# Walking a nanobody interface across MafI family immunity protein

## The starting footprint

The starting design was a 122-residue nanobody, and it sat mainly on helical surface of its target, MafI family immunity protein. As a class, immunity proteins protect bacteria from toxins. The structures and the outcomes here are all computed, not measured: each swap was judged by how a structure prediction model scored the interface with and without it.

Target sequence: MYISEVKAELLRLLADSPIASPDVIELVREFVHVGEEGLAFDTLCSSIHEDDLPISRSFYERLVAIAPEVGMEESLDGLEELVREH

Starting nanobody: QVQLVESGGGLVQPGGSLRLSCAASGFISDTNMMGWYRQAPGKQRELVARFISEDKGVYADSVKGRFTISGDNAKNTVYLQMNSLKPEDTAVYYCNALERSSRYGTVIGSYWGQGTQVTVSS

Residues are numbered sequentially along each chain, so the nanobody numbers are not a standard antibody scheme.

In the starting model, CDR2 did much of the electrostatic work. Binder R50 formed a salt bridge with target E30 and lay against L27 and F31, while binder K56 formed one with target E36 and touched L39. Between them, V58 packed against F31 and E36. From CDR1, M33 also met F31. The framework helped too: Y37 hydrogen-bonded to E30, and L47 rested on V34. In CDR3, T106 hydrogen-bonded to S47 and packed against D51, while V107 covered D23 and V24 and used its backbone to hydrogen-bond to S21.

So the target offered acidic residues with greasy ones between them. Each round below swapped one or more binder residues in the working design, meaning the best one so far.

## CDR2 charges and the CDR3 contacts

Round 1 was K56N+V107L, and it underperformed the working design in silico. The starting design therefore stayed in place. K56 had paired with target E36, and V107 had covered D23 and V24, but the model could not place the variant reliably, so its new contacts are unknown. A likely contributor is that asparagine has no charge to offer E36.

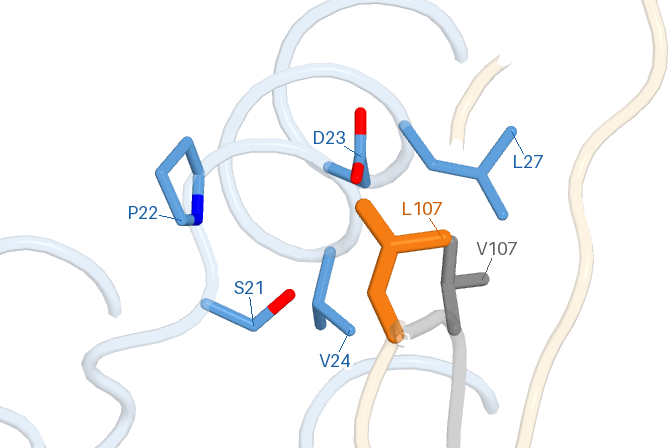
V107L at the target residues S21, P22, D23, V24 and L27, with the old side chain in gray, the new one in orange and the target in blue. Each close-up shows one of several predicted models, with close polar atoms joined by dashes; only those that persist from model to model count as bonds in the text.

Round 2 combined I52S+K56Y+V58R+S110A. Predicted binding was about unchanged, so none of the four was carried forward. The nanobody adopted a different pose. Y56 lost the lysine's contacts with E36 and L39, but R58 formed its own salt bridge with E36, and its side chain hydrogen-bonded to the backbone of G35. S52 held no steady contact, and A110 moved from the edge of D23 to the edge of L27. One plausible reading is that the new positive charge at 58 made up for the one removed at 56.

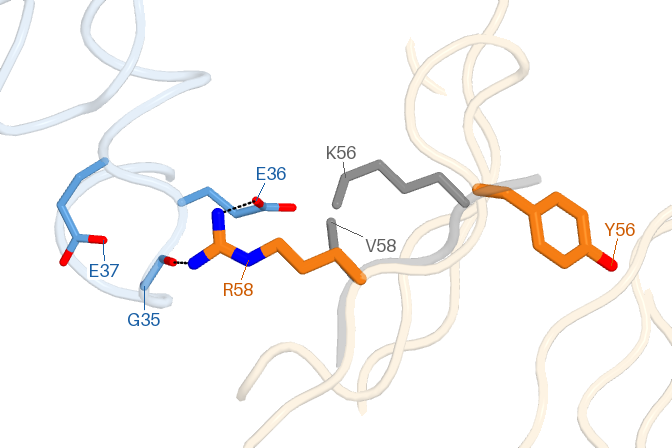
V58R and K56Y near target residues G35, E36 and E37, with the old binder laid onto the new pose.

Round 3 was R50D+T106D+G109M+S110D, and predicted binding was reduced. The working design did not change. Binder R50 had bridged to E30, T106 had hydrogen-bonded to S47 beside D51, and G109 and S110 had skirted D23. No dependable model of the variant's contacts came out. The round placed three new acids on a binder facing an acidic surface, so charge repulsion is a reasonable suspect, though the four swaps can't be separated.

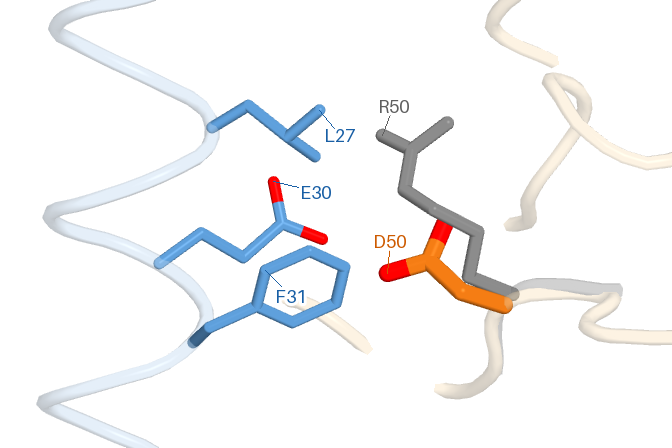
R50D beside target residues L27, E30 and F31, with the variant laid onto the earlier pose.

Round 4 brought R50N+I52L+S110T. This set also underperformed in silico and was dropped. Position 50 lost its salt bridge partner for E30, while I52 and S110 had been only marginal contacts, with F31 and D23 respectively. The variant's own placement was too uncertain to read. Asparagine is neutral, so the missing charge at 50 probably mattered, but the other two swaps were never tested apart from it.

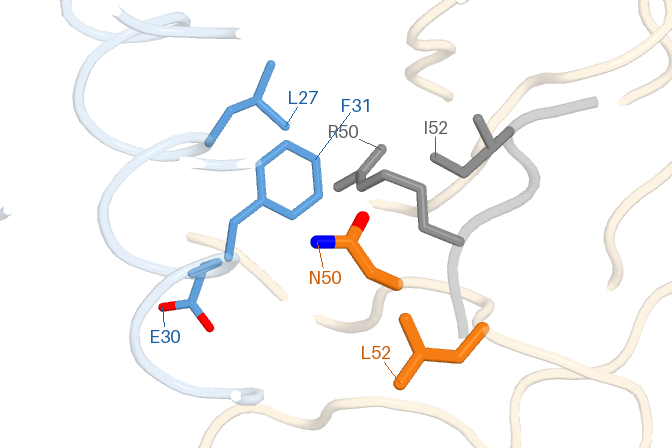
R50N and I52L around target residues L27, E30 and F31.

Round 5 stayed within CDR3: G105H+T106N+V107R+S110H. Predicted binding fell, and the working design stood. The swaps replaced T106, with its hydrogen bond to S47, and V107, which had packed against D23 and V24. They also put histidines where G105 had brushed E50 and S110 had brushed D23. The new contacts could not be modelled with confidence. Three of the four new side chains were much larger than the old ones, so crowding may have contributed.

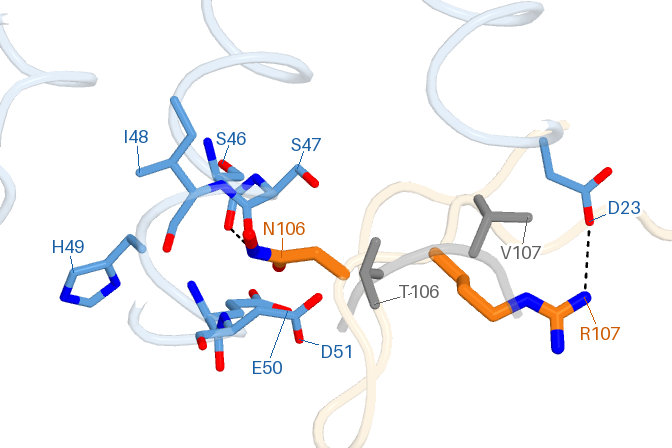
T106N and V107R near target residues D23, S46, S47, I48, H49, E50 and D51.

## The CDR3 tip and its neighbors in CDR2

Round 6 was S102G+T106H+V107I, and it came out level with the working design, which was kept. H106 gave up the hydrogen bond to S47 but gained one to D51 and packed against E50. I107 lost the backbone hydrogen bond to S21 and only grazed V24, while G102 came marginally close to E50. Histidine's ability to hydrogen-bond with an acidic neighbor may have offset what was lost at 107.

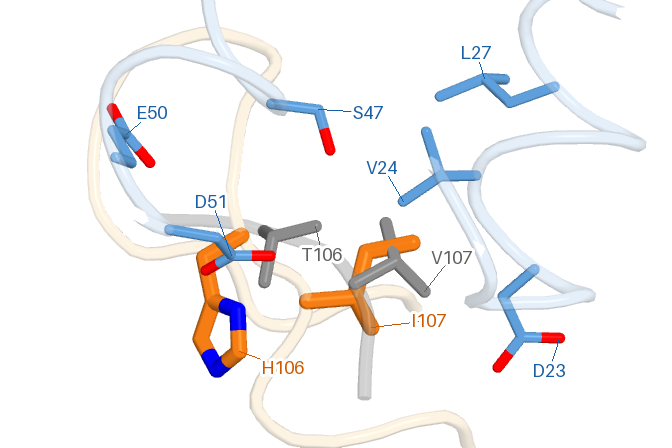
T106H and V107I with target residues D23, V24, L27, S47, E50 and D51.

Round 7 combined I52F+Y104F+T106Q+V107G, which underperformed in silico. Nothing was carried forward. V107 and T106 had been real contacts, at D23 and V24 and at S47 and D51, whereas I52 and Y104 had been peripheral, near F31 and E50. The variant had no pose clear enough to interpret. Glycine has no side chain to cover V24, which is one likely cost among four simultaneous changes.

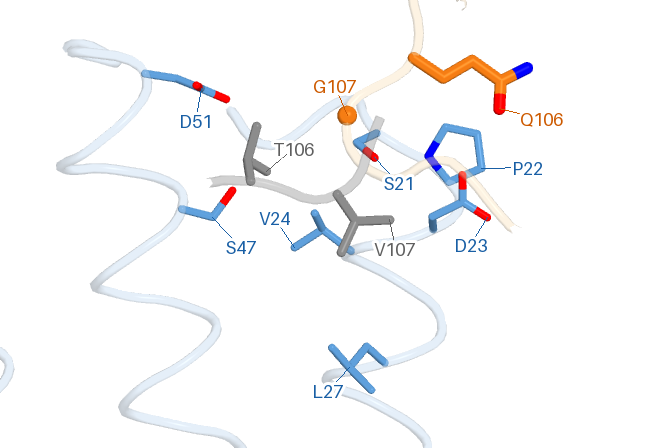
V107G and T106Q near target residues S21, P22, D23, V24, L27, S47 and D51, with the variant laid onto the earlier pose.

Round 8 was a pair, V58M+T106R. Predicted binding was reduced, so V58 and T106 stayed. V58 had packed against F31 and E36, and T106 had held S47 and D51. Where the replacements settled was not predicted reliably. Charge alone would not have foretold this, because arginine at 106 would start out near the acidic D51. The known contacts don't explain the drop.

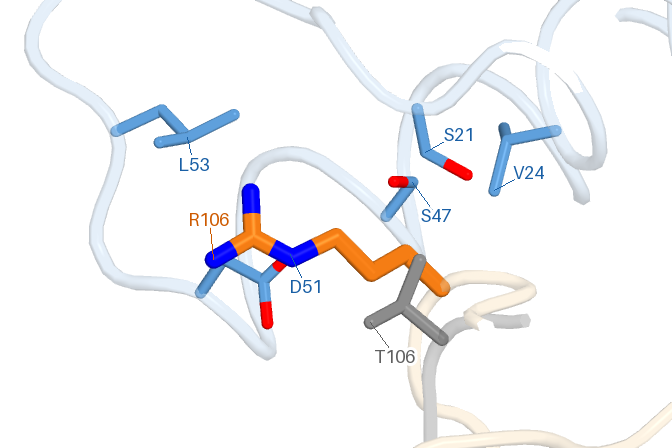
T106R near target residues S21, V24, S47, D51 and L53, with the variant laid onto the earlier pose.

Round 9 was R50P+K56H+Y104F+G109D. It underperformed the working design, which again went forward unaltered. R50 and K56 were the two salt bridge residues, reaching E30 and E36. Y104 and G109 had only slight contact with E50 and D23. The model was unsure how the variant would sit. Proline is uncharged and histidine is often neutral, so weakened charge pairing at both acids is the simplest inference.

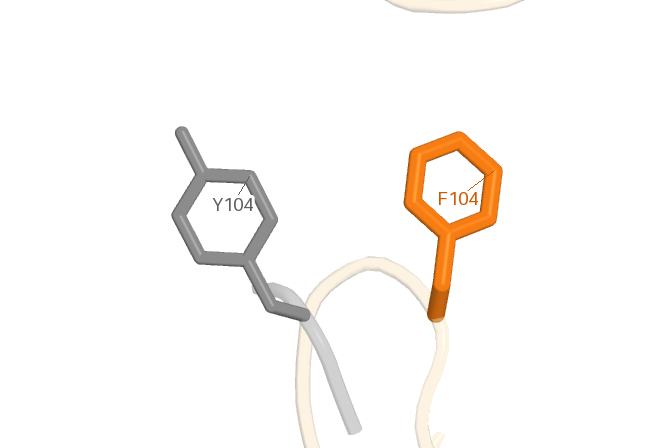
Y104F, with the variant laid onto the earlier pose and no target residue close enough to be drawn.

Round 10 was I52Y+V58N+V107H, and predicted binding dropped. The swaps were discarded. I52 had sat at the edge of F31, V58 had packed against F31 and E36, and V107 had covered D23 and V24. Replacement contacts could not be assigned. Tyrosine is much bulkier than isoleucine and may have fitted poorly at 52, though the swaps at 58 and 107 could equally be responsible.

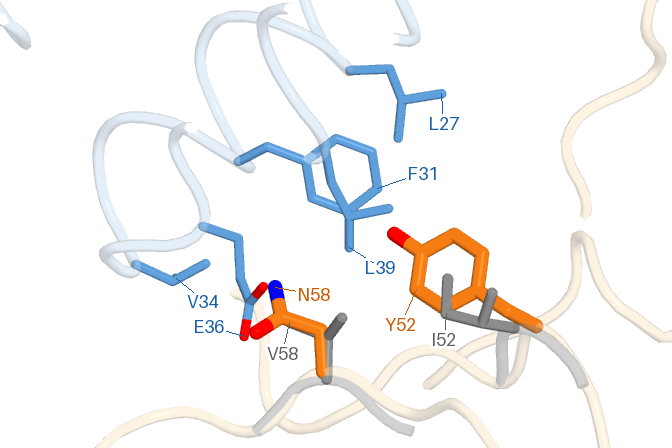
V58N and I52Y around target residues L27, F31, V34, E36 and L39, with the variant laid onto the earlier pose.

## CDR1 and the start of CDR3 around L27

Round 11 was M33F+L98F+Y104L, and it outperformed the working design in silico by a large margin. All three swaps became part of the new working design. F33 now packed against both L27 and F31, where M33 had reached only F31. F98 lay on D23 and L27, where L98 had just skimmed L27. L104 made a backbone hydrogen bond to S46, and T106 gained packing against E50. Y37 stopped packing on E30 but kept its hydrogen bond there. The two aromatic rings probably helped by covering more of the greasy surface, but the round does not show how much each swap contributed.

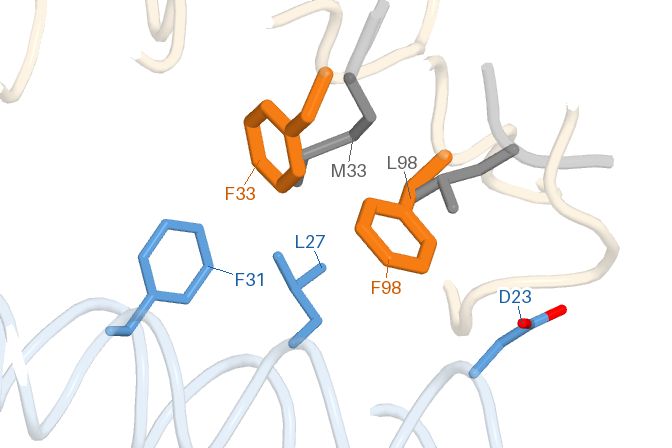
L98F and M33F beside target residues D23, L27 and F31.

Round 12 was F98L+L104F+S110N. It underperformed, so F98, L104 and S110 remained. L98 kept its packing on L27 but lost D23, and F104 only skirted S46, without the backbone hydrogen bond. N110 still hydrogen-bonded to D23 and packed against it, but the backbone bond that S110 had made there was gone. Elsewhere, R50 gained contact with F31 while F33 lost it. Less hydrophobic coverage from residue 98 is a fair partial explanation.

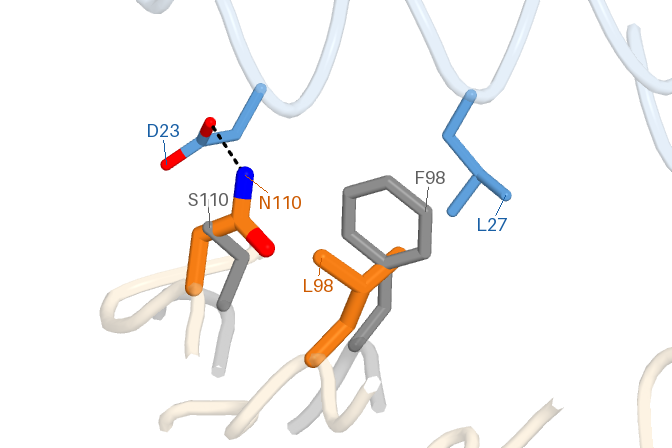
F98L and S110N near target residues D23 and L27.

Round 13 was F33L+F98M+G105H+S110L, and predicted binding was reduced by a large margin. The working design was kept. The phenylalanines had covered L27, with F33 also on F31 and F98 also on D23. S110 had hydrogen-bonded to D23 through both backbone and side chain, and G105 had sat close to S46 and E50. No trustworthy pose emerged for the variant. Losing both aromatic rings at once probably hurt, but the changes at 105 and 110 cloud the picture.

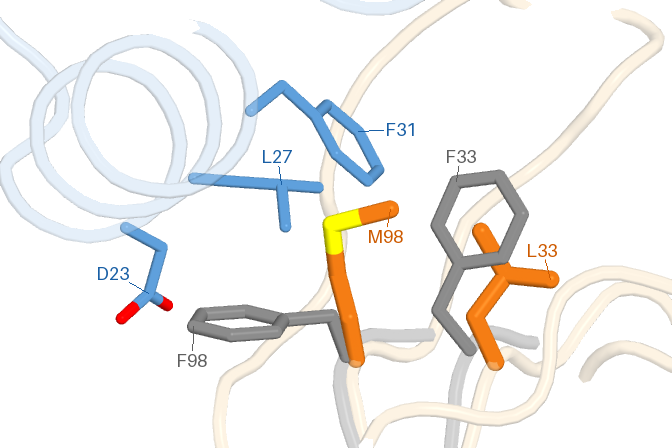
F98M and F33L beside target residues D23, L27 and F31, with the variant laid onto the earlier pose.

## CDR2 against E30, V34 and E36

Round 14 was R50Y+I52L. It fell far behind the working design in silico and was not carried forward. R50 held the salt bridge with E30, and I52 by now packed against F31 and L39. The variant's contacts could not be predicted with confidence. Tyrosine can be large and polar but does not carry arginine's positive charge, so the lost pairing with E30 is the likeliest factor.

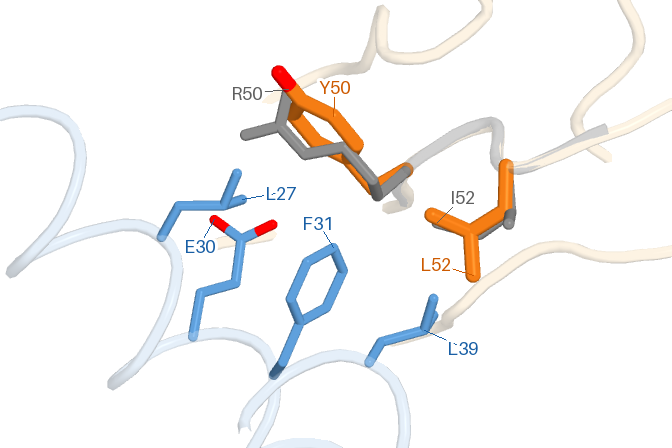
I52L and R50Y around target residues L27, E30, F31 and L39, with the variant laid onto the earlier pose.

Round 15 was V58N+Y59W+F98Y, and predicted binding was reduced. None of these swaps was retained. The pose changed: Y98 left D23 and L27 for F31 and L39, and N58 traded its packing on V34 and E36 for faint contact with G38, L39 and V70. W59 had no steady contact, where Y59 had only touched the edge of V34. Tyrosine kept the ring but added a polar hydroxyl, which may suit the spot at L27 less well.

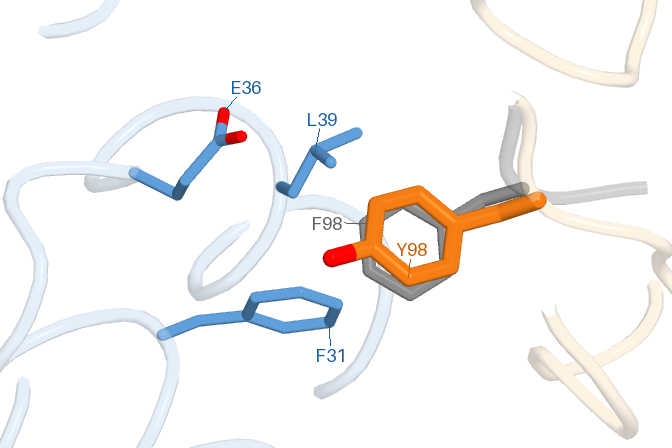
F98Y near target residues F31, E36 and L39, with the old binder laid onto the new pose.

Round 16 was K56P+G109D, and it underperformed by a wide margin. K56 and G109 stayed. The lysine had formed the salt bridge with E36, while G109 had lain at the fringe of D23. The prediction gave no clear placement for either replacement. Proline cannot supply the charge that E36 had been paired with, and a new aspartate near D23 would not be expected to help.

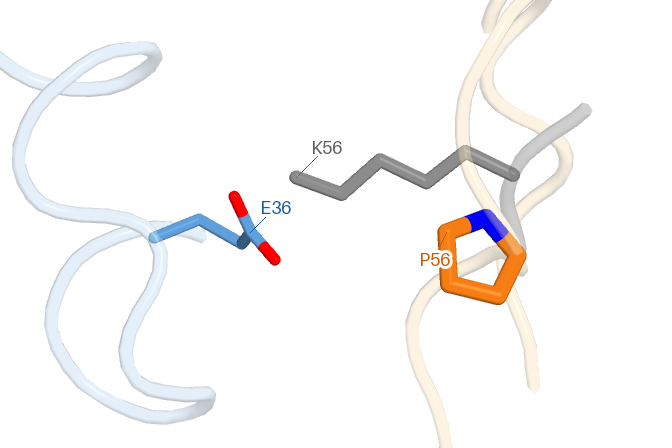
K56P beside target residue E36, with the variant laid onto the earlier pose.

## Residue 58 and the outlying loop positions

Round 17 was N32Y+E54A+V58H+R100M, and it outperformed the working design. All four swaps were carried forward. The pose shifted, with H58 packing against target residues E30, H33 and V34, and M100 gaining packing on L27, where R100 had held no steady contact. Y37 moved its hydrogen bond from E30 to E26, and R50 added packing on E30. I52 lost L39, and S110 lost its backbone bond to D23. Y32 and A54 made no steady contacts. Extra hydrophobic cover on L27 from M100 may be part of the gain.

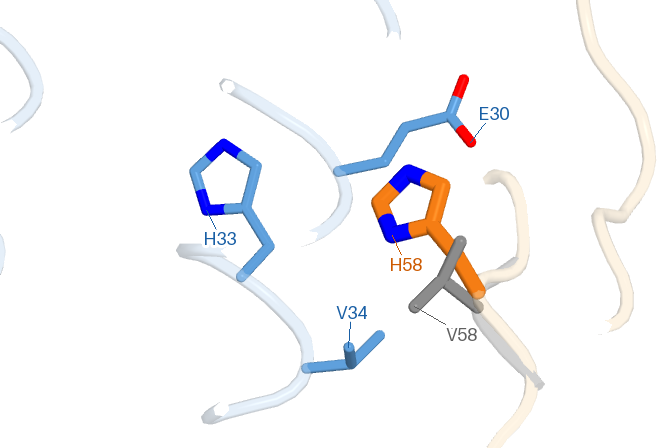
V58H near target residues E30, H33 and V34, with the old binder laid onto the new pose.

Round 18 was I28T+S102G. Predicted binding improved again, and both swaps joined the working design. Neither position had a steady target contact before or after. The differences appeared elsewhere: F33 exchanged L27 for L39, Y37 returned to its hydrogen bond with E30, and the side chain of H58 hydrogen-bonded to the backbone of V34. The contacts do not explain how two residues away from the interface would produce this.

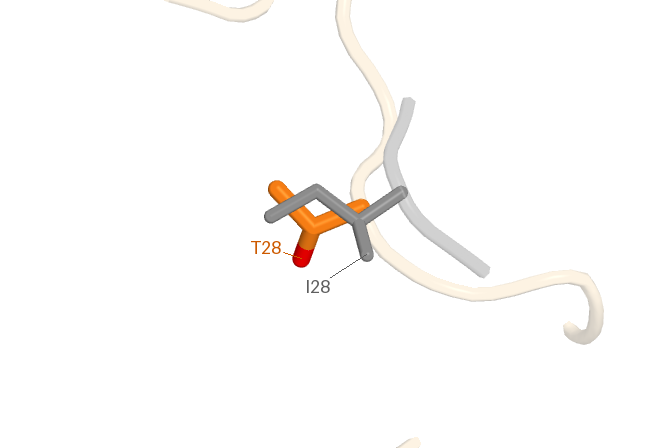
I28T, with no target residue close enough to be drawn.

Round 19 was H58W+F98R+T106R, and it underperformed by a large margin, so the working design stood. H58 had hydrogen-bonded to E36 and to the backbone of V34, F98 had packed against D23, E26 and L27, and T106 had packed against S46, S47 and E50. The model had no firm placement for the variant. Putting a charged arginine in place of the phenylalanine over L27 is one probable cost, but all three swaps hit established contacts.

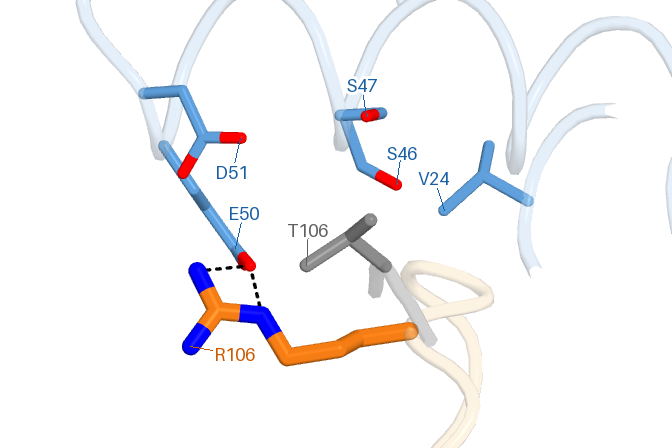
T106R around target residues V24, S46, S47, E50 and D51.

## The finished interface

The overall best was the design from round 18, ranked far above the starting nanobody by the computed comparison. It carried nine swaps: I28T+N32Y+M33F+E54A+V58H+L98F+R100M+S102G+Y104L.

Final nanobody: QVQLVESGGGLVQPGGSLRLSCAASGFTSDTYFMGWYRQAPGKQRELVARFISADKGHYADSVKGRFTISGDNAKNTVYLQMNSLKPEDTAVYYCNAFEMSGRLGTVIGSYWGQGTQVTVSS

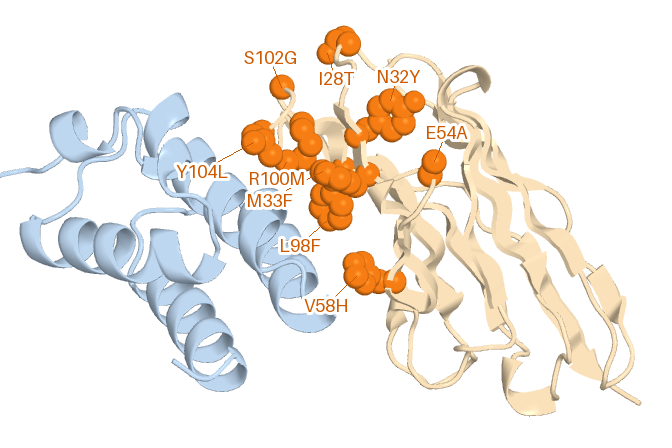
The whole final complex, with the target in pale blue, the binder in pale orange, and the side chains that differ from the start shown as orange spheres.

Its modelled interface was confident. R50 and K56 still bridged to E30 and E36, with H58 between them. F98 and M100 covered L27, F33 packed against F31 and L39, and L104 packed against D42. S101 hydrogen-bonded to E50, while T106, V107 and S110 stayed close to the target.

## What this target wants from a binder

The predictions favor a positive charge opposite each of two target acids. At binder position 50, arginine faced E30, and aspartate, asparagine, proline and tyrosine all came with reduced predicted binding. At 56, lysine faced E36. Asparagine, histidine and proline went with losses, and tyrosine was tolerated only alongside V58R, which supplied its own salt bridge to E36. Every one of those swaps had company, so the pattern is suggestive rather than proven.

Next comes hydrophobic, preferably aromatic, cover around L27 and F31. Phenylalanine at 98 and 33 arrived with the largest gain. Leucine, methionine, tyrosine and arginine at 98, and leucine at 33, all appeared in rounds that lost ground. Methionine at 100 may add to that cover.

Position 58 suits a side chain that can both pack and hydrogen-bond near V34 and E36. Histidine was part of an improvement and arginine broke even, while methionine, asparagine and tryptophan accompanied losses.

In CDR3, the predictions favor restraint. Threonine at 106 was best left alone: histidine was neutral there, but aspartate, asparagine, glutamine and arginine all sat in weaker variants. At 107, valine held up and isoleucine was tolerated, but leucine, glycine, arginine and histidine were not. Serine at 110, near D23, was matched only by alanine, and the swaps tried at glycines 105 and 109 always coincided with losses.

Finally, the gain from I28T+S102G is a reminder that positions without target contacts can still move a prediction, for reasons the contacts may not show.